The target is a bacterial MIP18 family-like domain-containing protein.

Target sequence: MDTVIRNKLAAVLDRVKDPENGMPVSEMGLVAGIKYKDAAHLFEIYFYPAEGAKACCVLLQMNAYSTMEKLIKEEMGKEFPYDKVIFKTA

Starting minibinder sequence: PPIVEVVRVEAPHPNEAIVDVKLPDGDDLILFIPKDELSEENIEELLAAMGVDENDVVEFLKQ

In silico complex, binder last:
Amino acid sequence: MDTVIRNKLAAVLDRVKDPENGMPVSEMGLVAGIKYKDAAHLFEIYFYPAEGAKACCVLLQMNAYSTMEKLIKEEMGKEFPYDKVIFKTA
Amino acid sequence: PPIVEVVRVEAPHPNEAIVDVKLPDGDDLILFIPKDELSEENIEELLAAMGVDENDVVEFLKQ
């Protein structure tokens, strides 16, 4: 993956935070991976399943996948305004 | 058989490694794996969970 794109993805995951406790997504163990389909201009963001999520119980307590998807998608749109984003579970 | 290349492994975060993967169709993929769970087996399991064909060959470069 291009280093500029990789750095932007990491920055998004560092900036997006759980609204309940302020923990960055990068510390939550939420995101398992990101695939970029260049021909489709599409990012696929994969979450760990709930039983595999690290340490932070906040997502389980909040029923919060849809909230984090919304926040991540908003920040992704700022960095990648011409790309689409979808979410999947690993 | 199609080849999935693990081209780069970095650990910029205290608890997670970032694994850079090149897919056989030219698509790009990065994985976020806890450092204490980083292994070739766990990388392959995560790739399978993310829809990489179980019959594809996984090559680990610079391991």

Every structure and binding outcome here comes from prediction, with nothing measured in the lab.

The first mutant is L31->Y + F32->L, and it ranks far lower than the starting design. Both positions are on the binder's third strand, where L31 only grazes target A32 and G33, while F32 rests against target L13 and V31 through I34. The mutant cannot be placed on the target reliably, so its contacts are unknown. Losing the ring or crowding the strand with tyrosine could each be responsible.

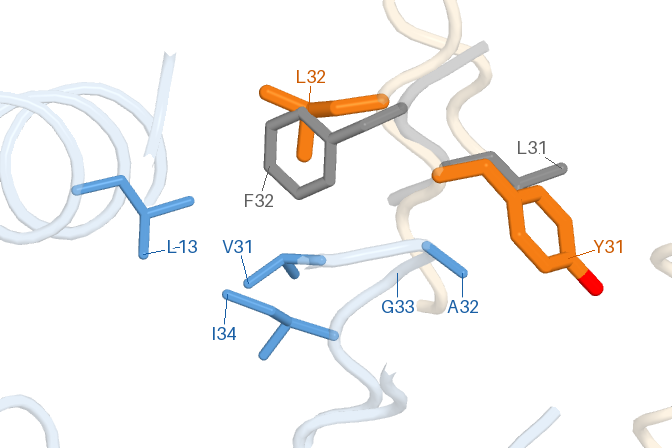
L31->Y + F32->L overlaid on the earlier pose near target L13 and V31 through I34, with old side chains gray, new ones orange and target residues blue. Each close-up shows one of several predicted models, with close polar atoms joined by dashes; the description keeps to bonds found in a majority of the models.

E10->H + L29->Y gives a poorer predicted binder. In a binder loop, E10 forms a salt bridge with target R6, whereas histidine contacts target A10 and hydrogen bonds to D14. On the third strand, Y29 keeps leucine's contact with target K35 and adds a hydrogen bond. The new bonds may not make up for the lost charge pair, although the two edits cannot be separated.

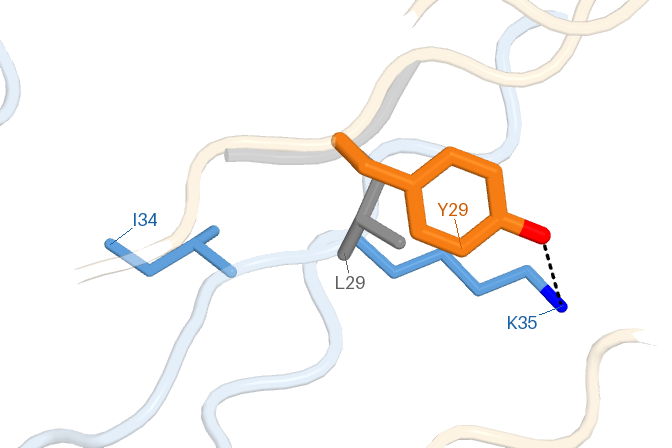
L29->Y beside target I34 and K35.

With E10->D + D36->E, the prediction is essentially unchanged. The shorter aspartate still pairs with target R6, and binder loop position 36 makes no lasting contact with either side chain. Both swaps preserve the negative charge, which probably explains the tolerance.

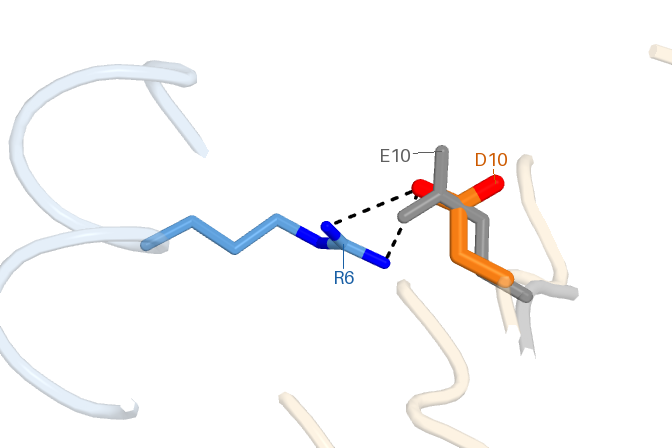
E10->D beside target R6.

E16->Q + P34->Q is predicted to be tolerated, ranking level with the start. On the binder's second strand, E16 skims target S26, G29 and V31, and glutamine skims only S26. On the third, position 34 trades faint contact with target Y48 and K54 for faint contact with C56. Neither seems to contribute much.

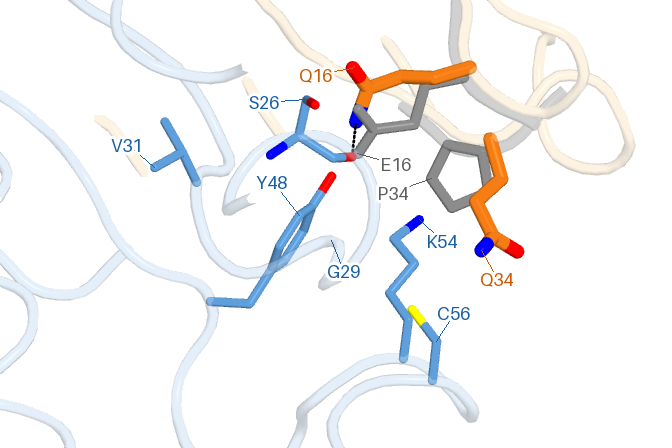
E16->Q + P34->Q with target S26, G29, V31, Y48, K54 and C56.

D28->T + I30->L scores about the same as the start. These third-strand residues make backbone hydrogen bonds to target Y36 and I34 respectively, as in a beta sheet shared between the proteins, and both bonds survive. T28 still lies against target M1, while L30 keeps M1 and exchanges side-chain contact with I34 for R6.

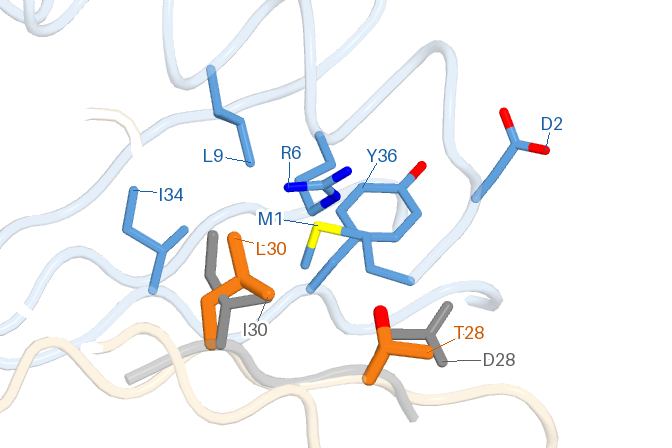
D28->T + I30->L with target M1, D2, R6, L9, I34 and Y36.

For L29->I + I33->L, the predicted effect is positive, and this becomes the best design so far. The edited residues keep their partners: I29 lies along target K35, and L33 brushes target Y48. Nearby, binder D27 gains contact with target Y36 and a hydrogen bond to the backbone of D38, and binder D28 bonds to the backbone of target M1. Beta-branched isoleucine suits strands, so I29 may steady this segment, but neither edit is tested alone.

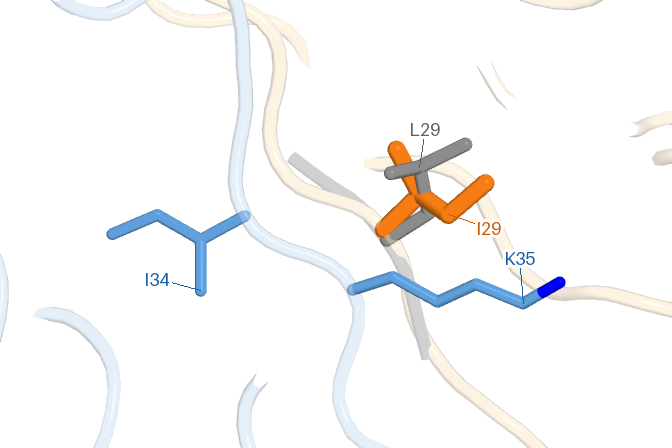
L29->I beside target I34 and K35.

I30->L + M50->I scores below the new best. L30 keeps its contacts and also reaches target L9. On the binder's first helix, M50 spans target G33, I34 and Y46, with a backbone hydrogen bond to Y46, whereas the shorter, branched isoleucine only touches Y46. Since L30 was tolerated in an earlier pair, I50 is the likelier cause.

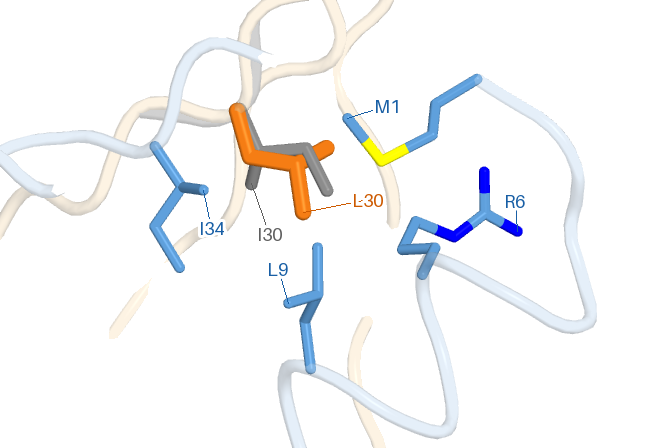
I30->L with target M1, R6, L9 and I34.

K22->D + D28->T ranks lower than the best design so far. Second-strand K22 has no regular partner, and aspartate there bonds to the backbone of target M1. T28, however, gives up D28's bond to that backbone, and the salt bridge from binder E10 to target R6 disappears. D28 had no such bond in the starting design, which may be why threonine was tolerated then.

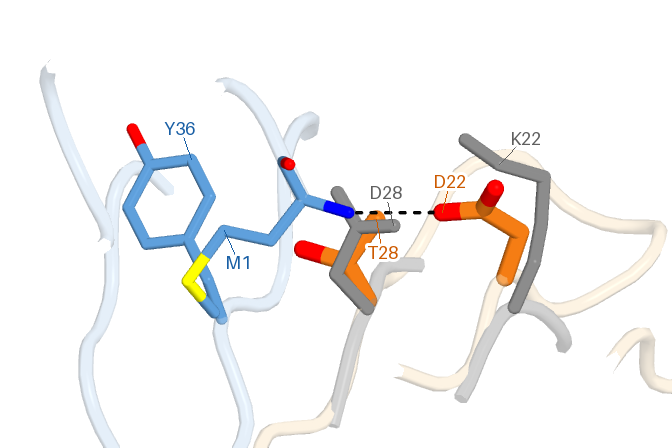
K22->D + D28->T with target M1 and Y36.

The predicted effect of I18->V + L23->M is negative. Both are on the binder's second strand: position 18 grazes target R6 before and after, and position 23 loses its faint contact with target K35. Elsewhere, binder E37 loses a salt bridge with target K54, and binder M50 leaves target I34. The small changes at the edited sites do not clearly explain the result.

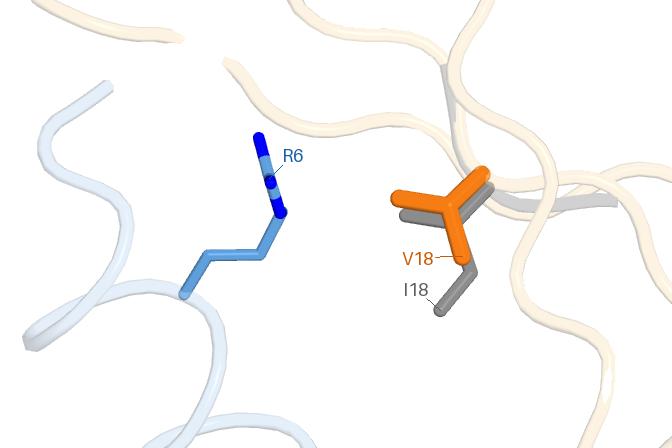
I18->V beside target R6.

I29->V + F32->V is a poorer predicted binder than the best design so far. V29 still meets target K35. V32 keeps the backbone hydrogen bonds to target A32 and Y48, but loses phenylalanine's packing against L13 and V31 through I34. Valine is probably too small to cover this hydrophobic patch, and backbone pairing does not appear to compensate.

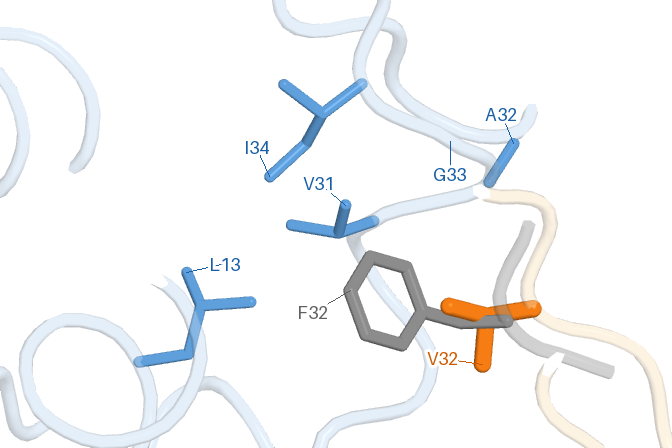
F32->V with target L13, V31, A32, G33 and I34.

L23->K + D28->E is predicted to be damaging. K23 loses leucine's light touch on target K35, another positive residue. E28 retains the charge and the backbone pairing with target Y36, but not the hydrogen bond to target M1, and binder D27 lets go of target Y36 and D38. An extra methylene may put the carboxylate out of position.

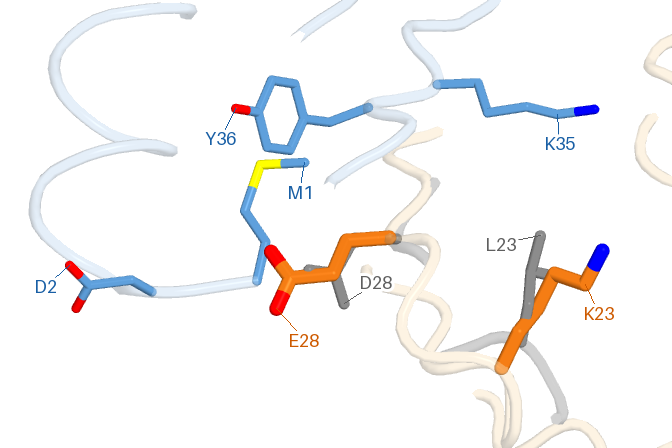
L23->K + D28->E with target M1, D2, K35 and Y36.

I29->E + M50->F ranks far lower. E29 lies against target K35 without forming the salt bridge its charge might suggest. F50 keeps target G33 and Y46 and adds A32 and A90, but loses I34 and the backbone bond to Y46, while binder L46 loses target A32. The rigid ring may disturb how the helix sits, or glutamate may support the strand less well than isoleucine.

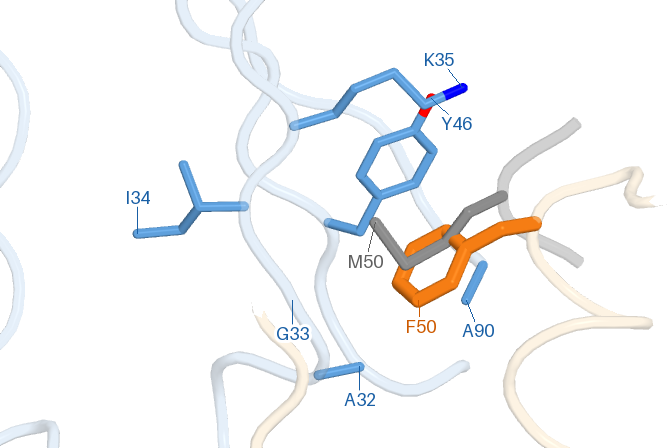
M50->F with target A32, G33, I34, K35, Y46 and A90.

For E10->Q + D28->L, the predicted effect is strongly negative. Neutral Q10 holds target R6 by a hydrogen bond in place of a salt bridge. L28 still pairs with the backbone of target Y36 but loses both packing and hydrogen bonding with M1. Removing two acids near the target's N-terminal end plausibly loosens that side of the interface.

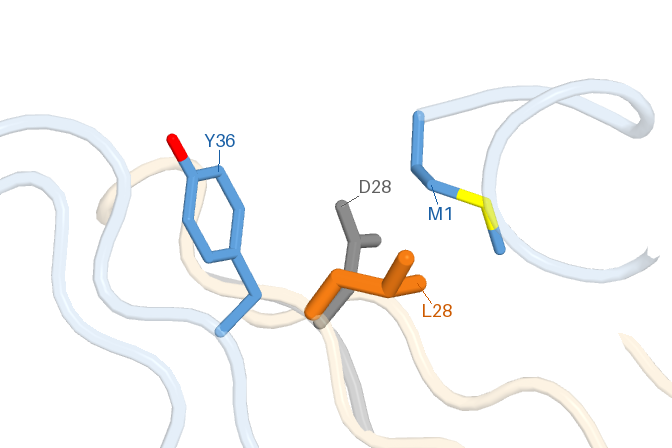
D28->L with target M1 and Y36.

E10->R + L31->Y scores far below the best design so far. Arginine replaces the partner of target R6 with a like charge and finds no stable contact. Y31 presses against target G33, where leucine had hardly reached, and neighboring binder F32 loses target V31 and its backbone bond to A32. Charge repulsion and a bulky ring prying at the paired strands could both contribute.

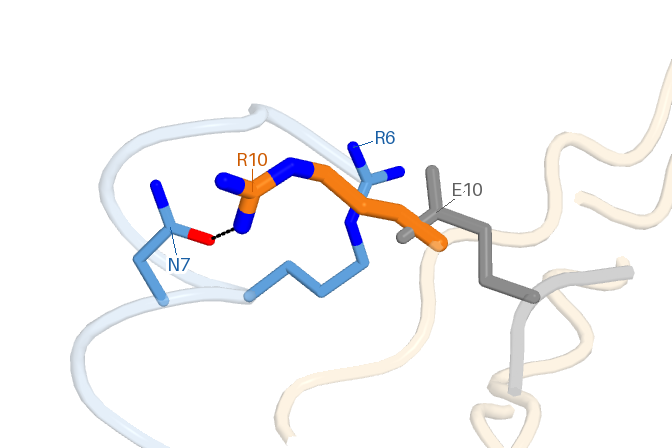
E10->R with target R6 and N7.

R8->I + L33->I is a better predicted binder and becomes the best design so far. On the binder's first strand, R8 sits close to target R6, while I8 makes no persistent contact. Position 33 returns to its original isoleucine and still just brushes target Y48. Binder V9 now meets target R6 and binder D20 lies against target M1, although the salt bridge from binder E10 is lost. Relief of repulsion is a plausible explanation, but the reversion may also help.

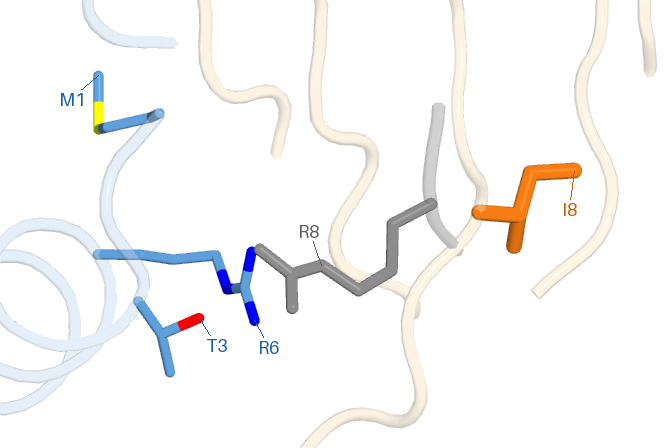
R8->I with target M1, T3 and R6.

Made on this new background, D28->T + M50->I is predicted to be very damaging. T28 again lacks the hydrogen bond to the backbone of target M1, and I50 keeps target Y46 but no longer reaches G33. Binder H13, D27 and I30 gain contacts, apparently too little to offset those losses.

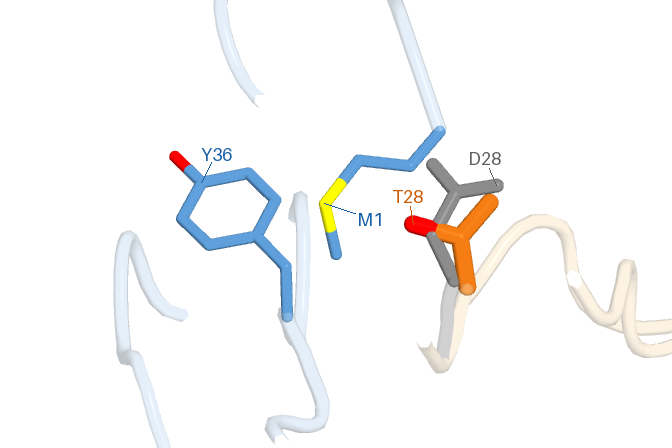
D28->T with target M1 and Y36.

I30->L + M50->I, now applied to the design carrying I8, ranks far lower. L30 gains target L9 but loses side-chain contact with I34, and binder I18 comes away from target R6. I50 once more touches only target Y46. The pair fares poorly on both backgrounds, with the loss of target G33 common to each.

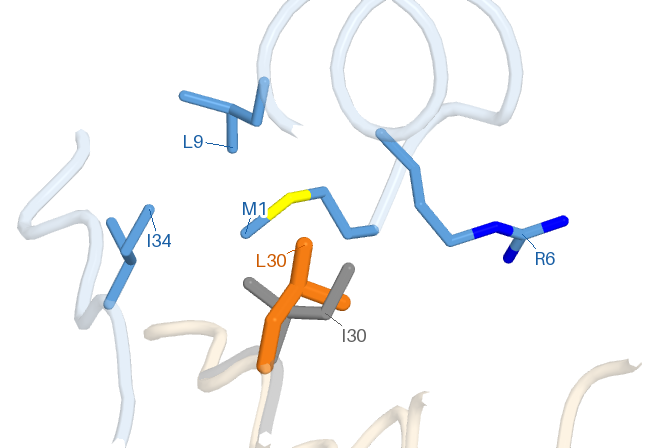
I30->L with target M1, R6, L9 and I34.

D28->N + M50->I is a much poorer predicted binder than the best design so far. Asparagine preserves all of aspartate's contacts with target M1 and Y36, including the hydrogen bonds, while I50 again loses target G33. That strengthens the suspicion against I50, although the missing charge at position 28 could matter too.

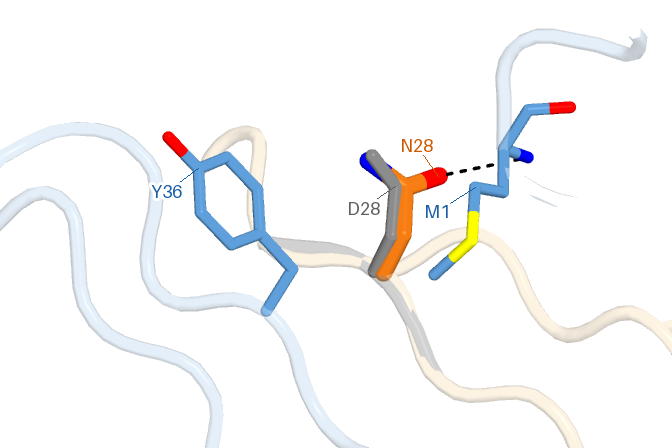
D28->N with target M1 and Y36.

I29->D + M50->S scores far below the best design so far, and the prediction yields no trustworthy binding arrangement. The original side chains lie against target K35 and against target G33 and Y46, respectively. Short polar replacements probably cannot supply that packing, and aspartate is also a poor strand former.

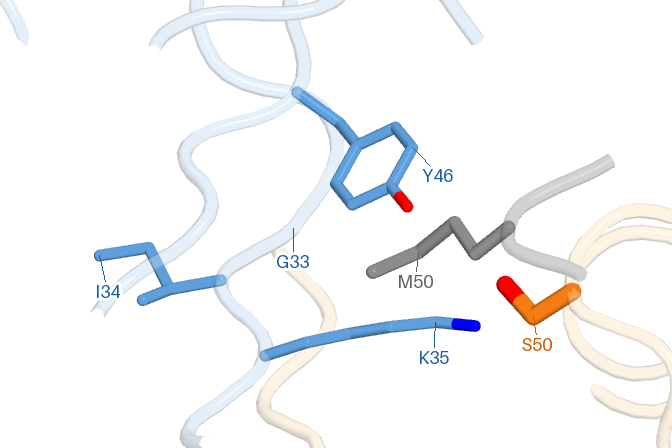
M50->S with target G33, I34, K35 and Y46.

The best design overall comes from the R8->I + L33->I mutant. Because position 33 has reverted, it differs from the start only by R8->I + L29->I. It ranks far higher than the starting design and has a confidently predicted interface.

Final sequence: PPIVEVVIVEAPHPNEAIVDVKLPDGDDIILFIPKDELSEENIEELLAAMGVDENDVVEFLKQ

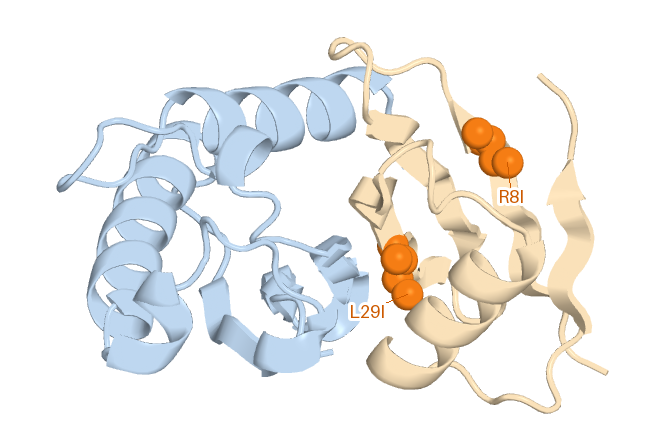
The final complex, with the target pale blue, the binder pale orange and side chains that differ from the start as orange spheres.

The predictions favor a binder strand that pairs with the target's strand, with binder positions 28, 30 and 32 making backbone hydrogen bonds to target Y36, I34 and A32. Along it, they favor aspartate at 28 for bonding to target M1, isoleucine at 29 against target K35, an aliphatic residue at 30, and phenylalanine at 32 over target L13, V31 and I34. Binder D27 extends the interface to target D38. From the helix, the long, flexible M50 reaches target G33 and Y46, flanked by binder L46 and A49 on target A32 and A90.

Near target R6, the predictions favor an uncharged residue at binder position 8 and a nearby acid. E10 supplies the salt bridge early on, and D20 does so in the final design. The changes to avoid are a positive charge facing R6, tyrosine at 31, a smaller side chain at 32, an acid at 29, and isoleucine, phenylalanine or serine at 50. Since every mutant carries two edits, these preferences are inferred from patterns across pairs, and those for keeping F32 and M50 have the most consistent support.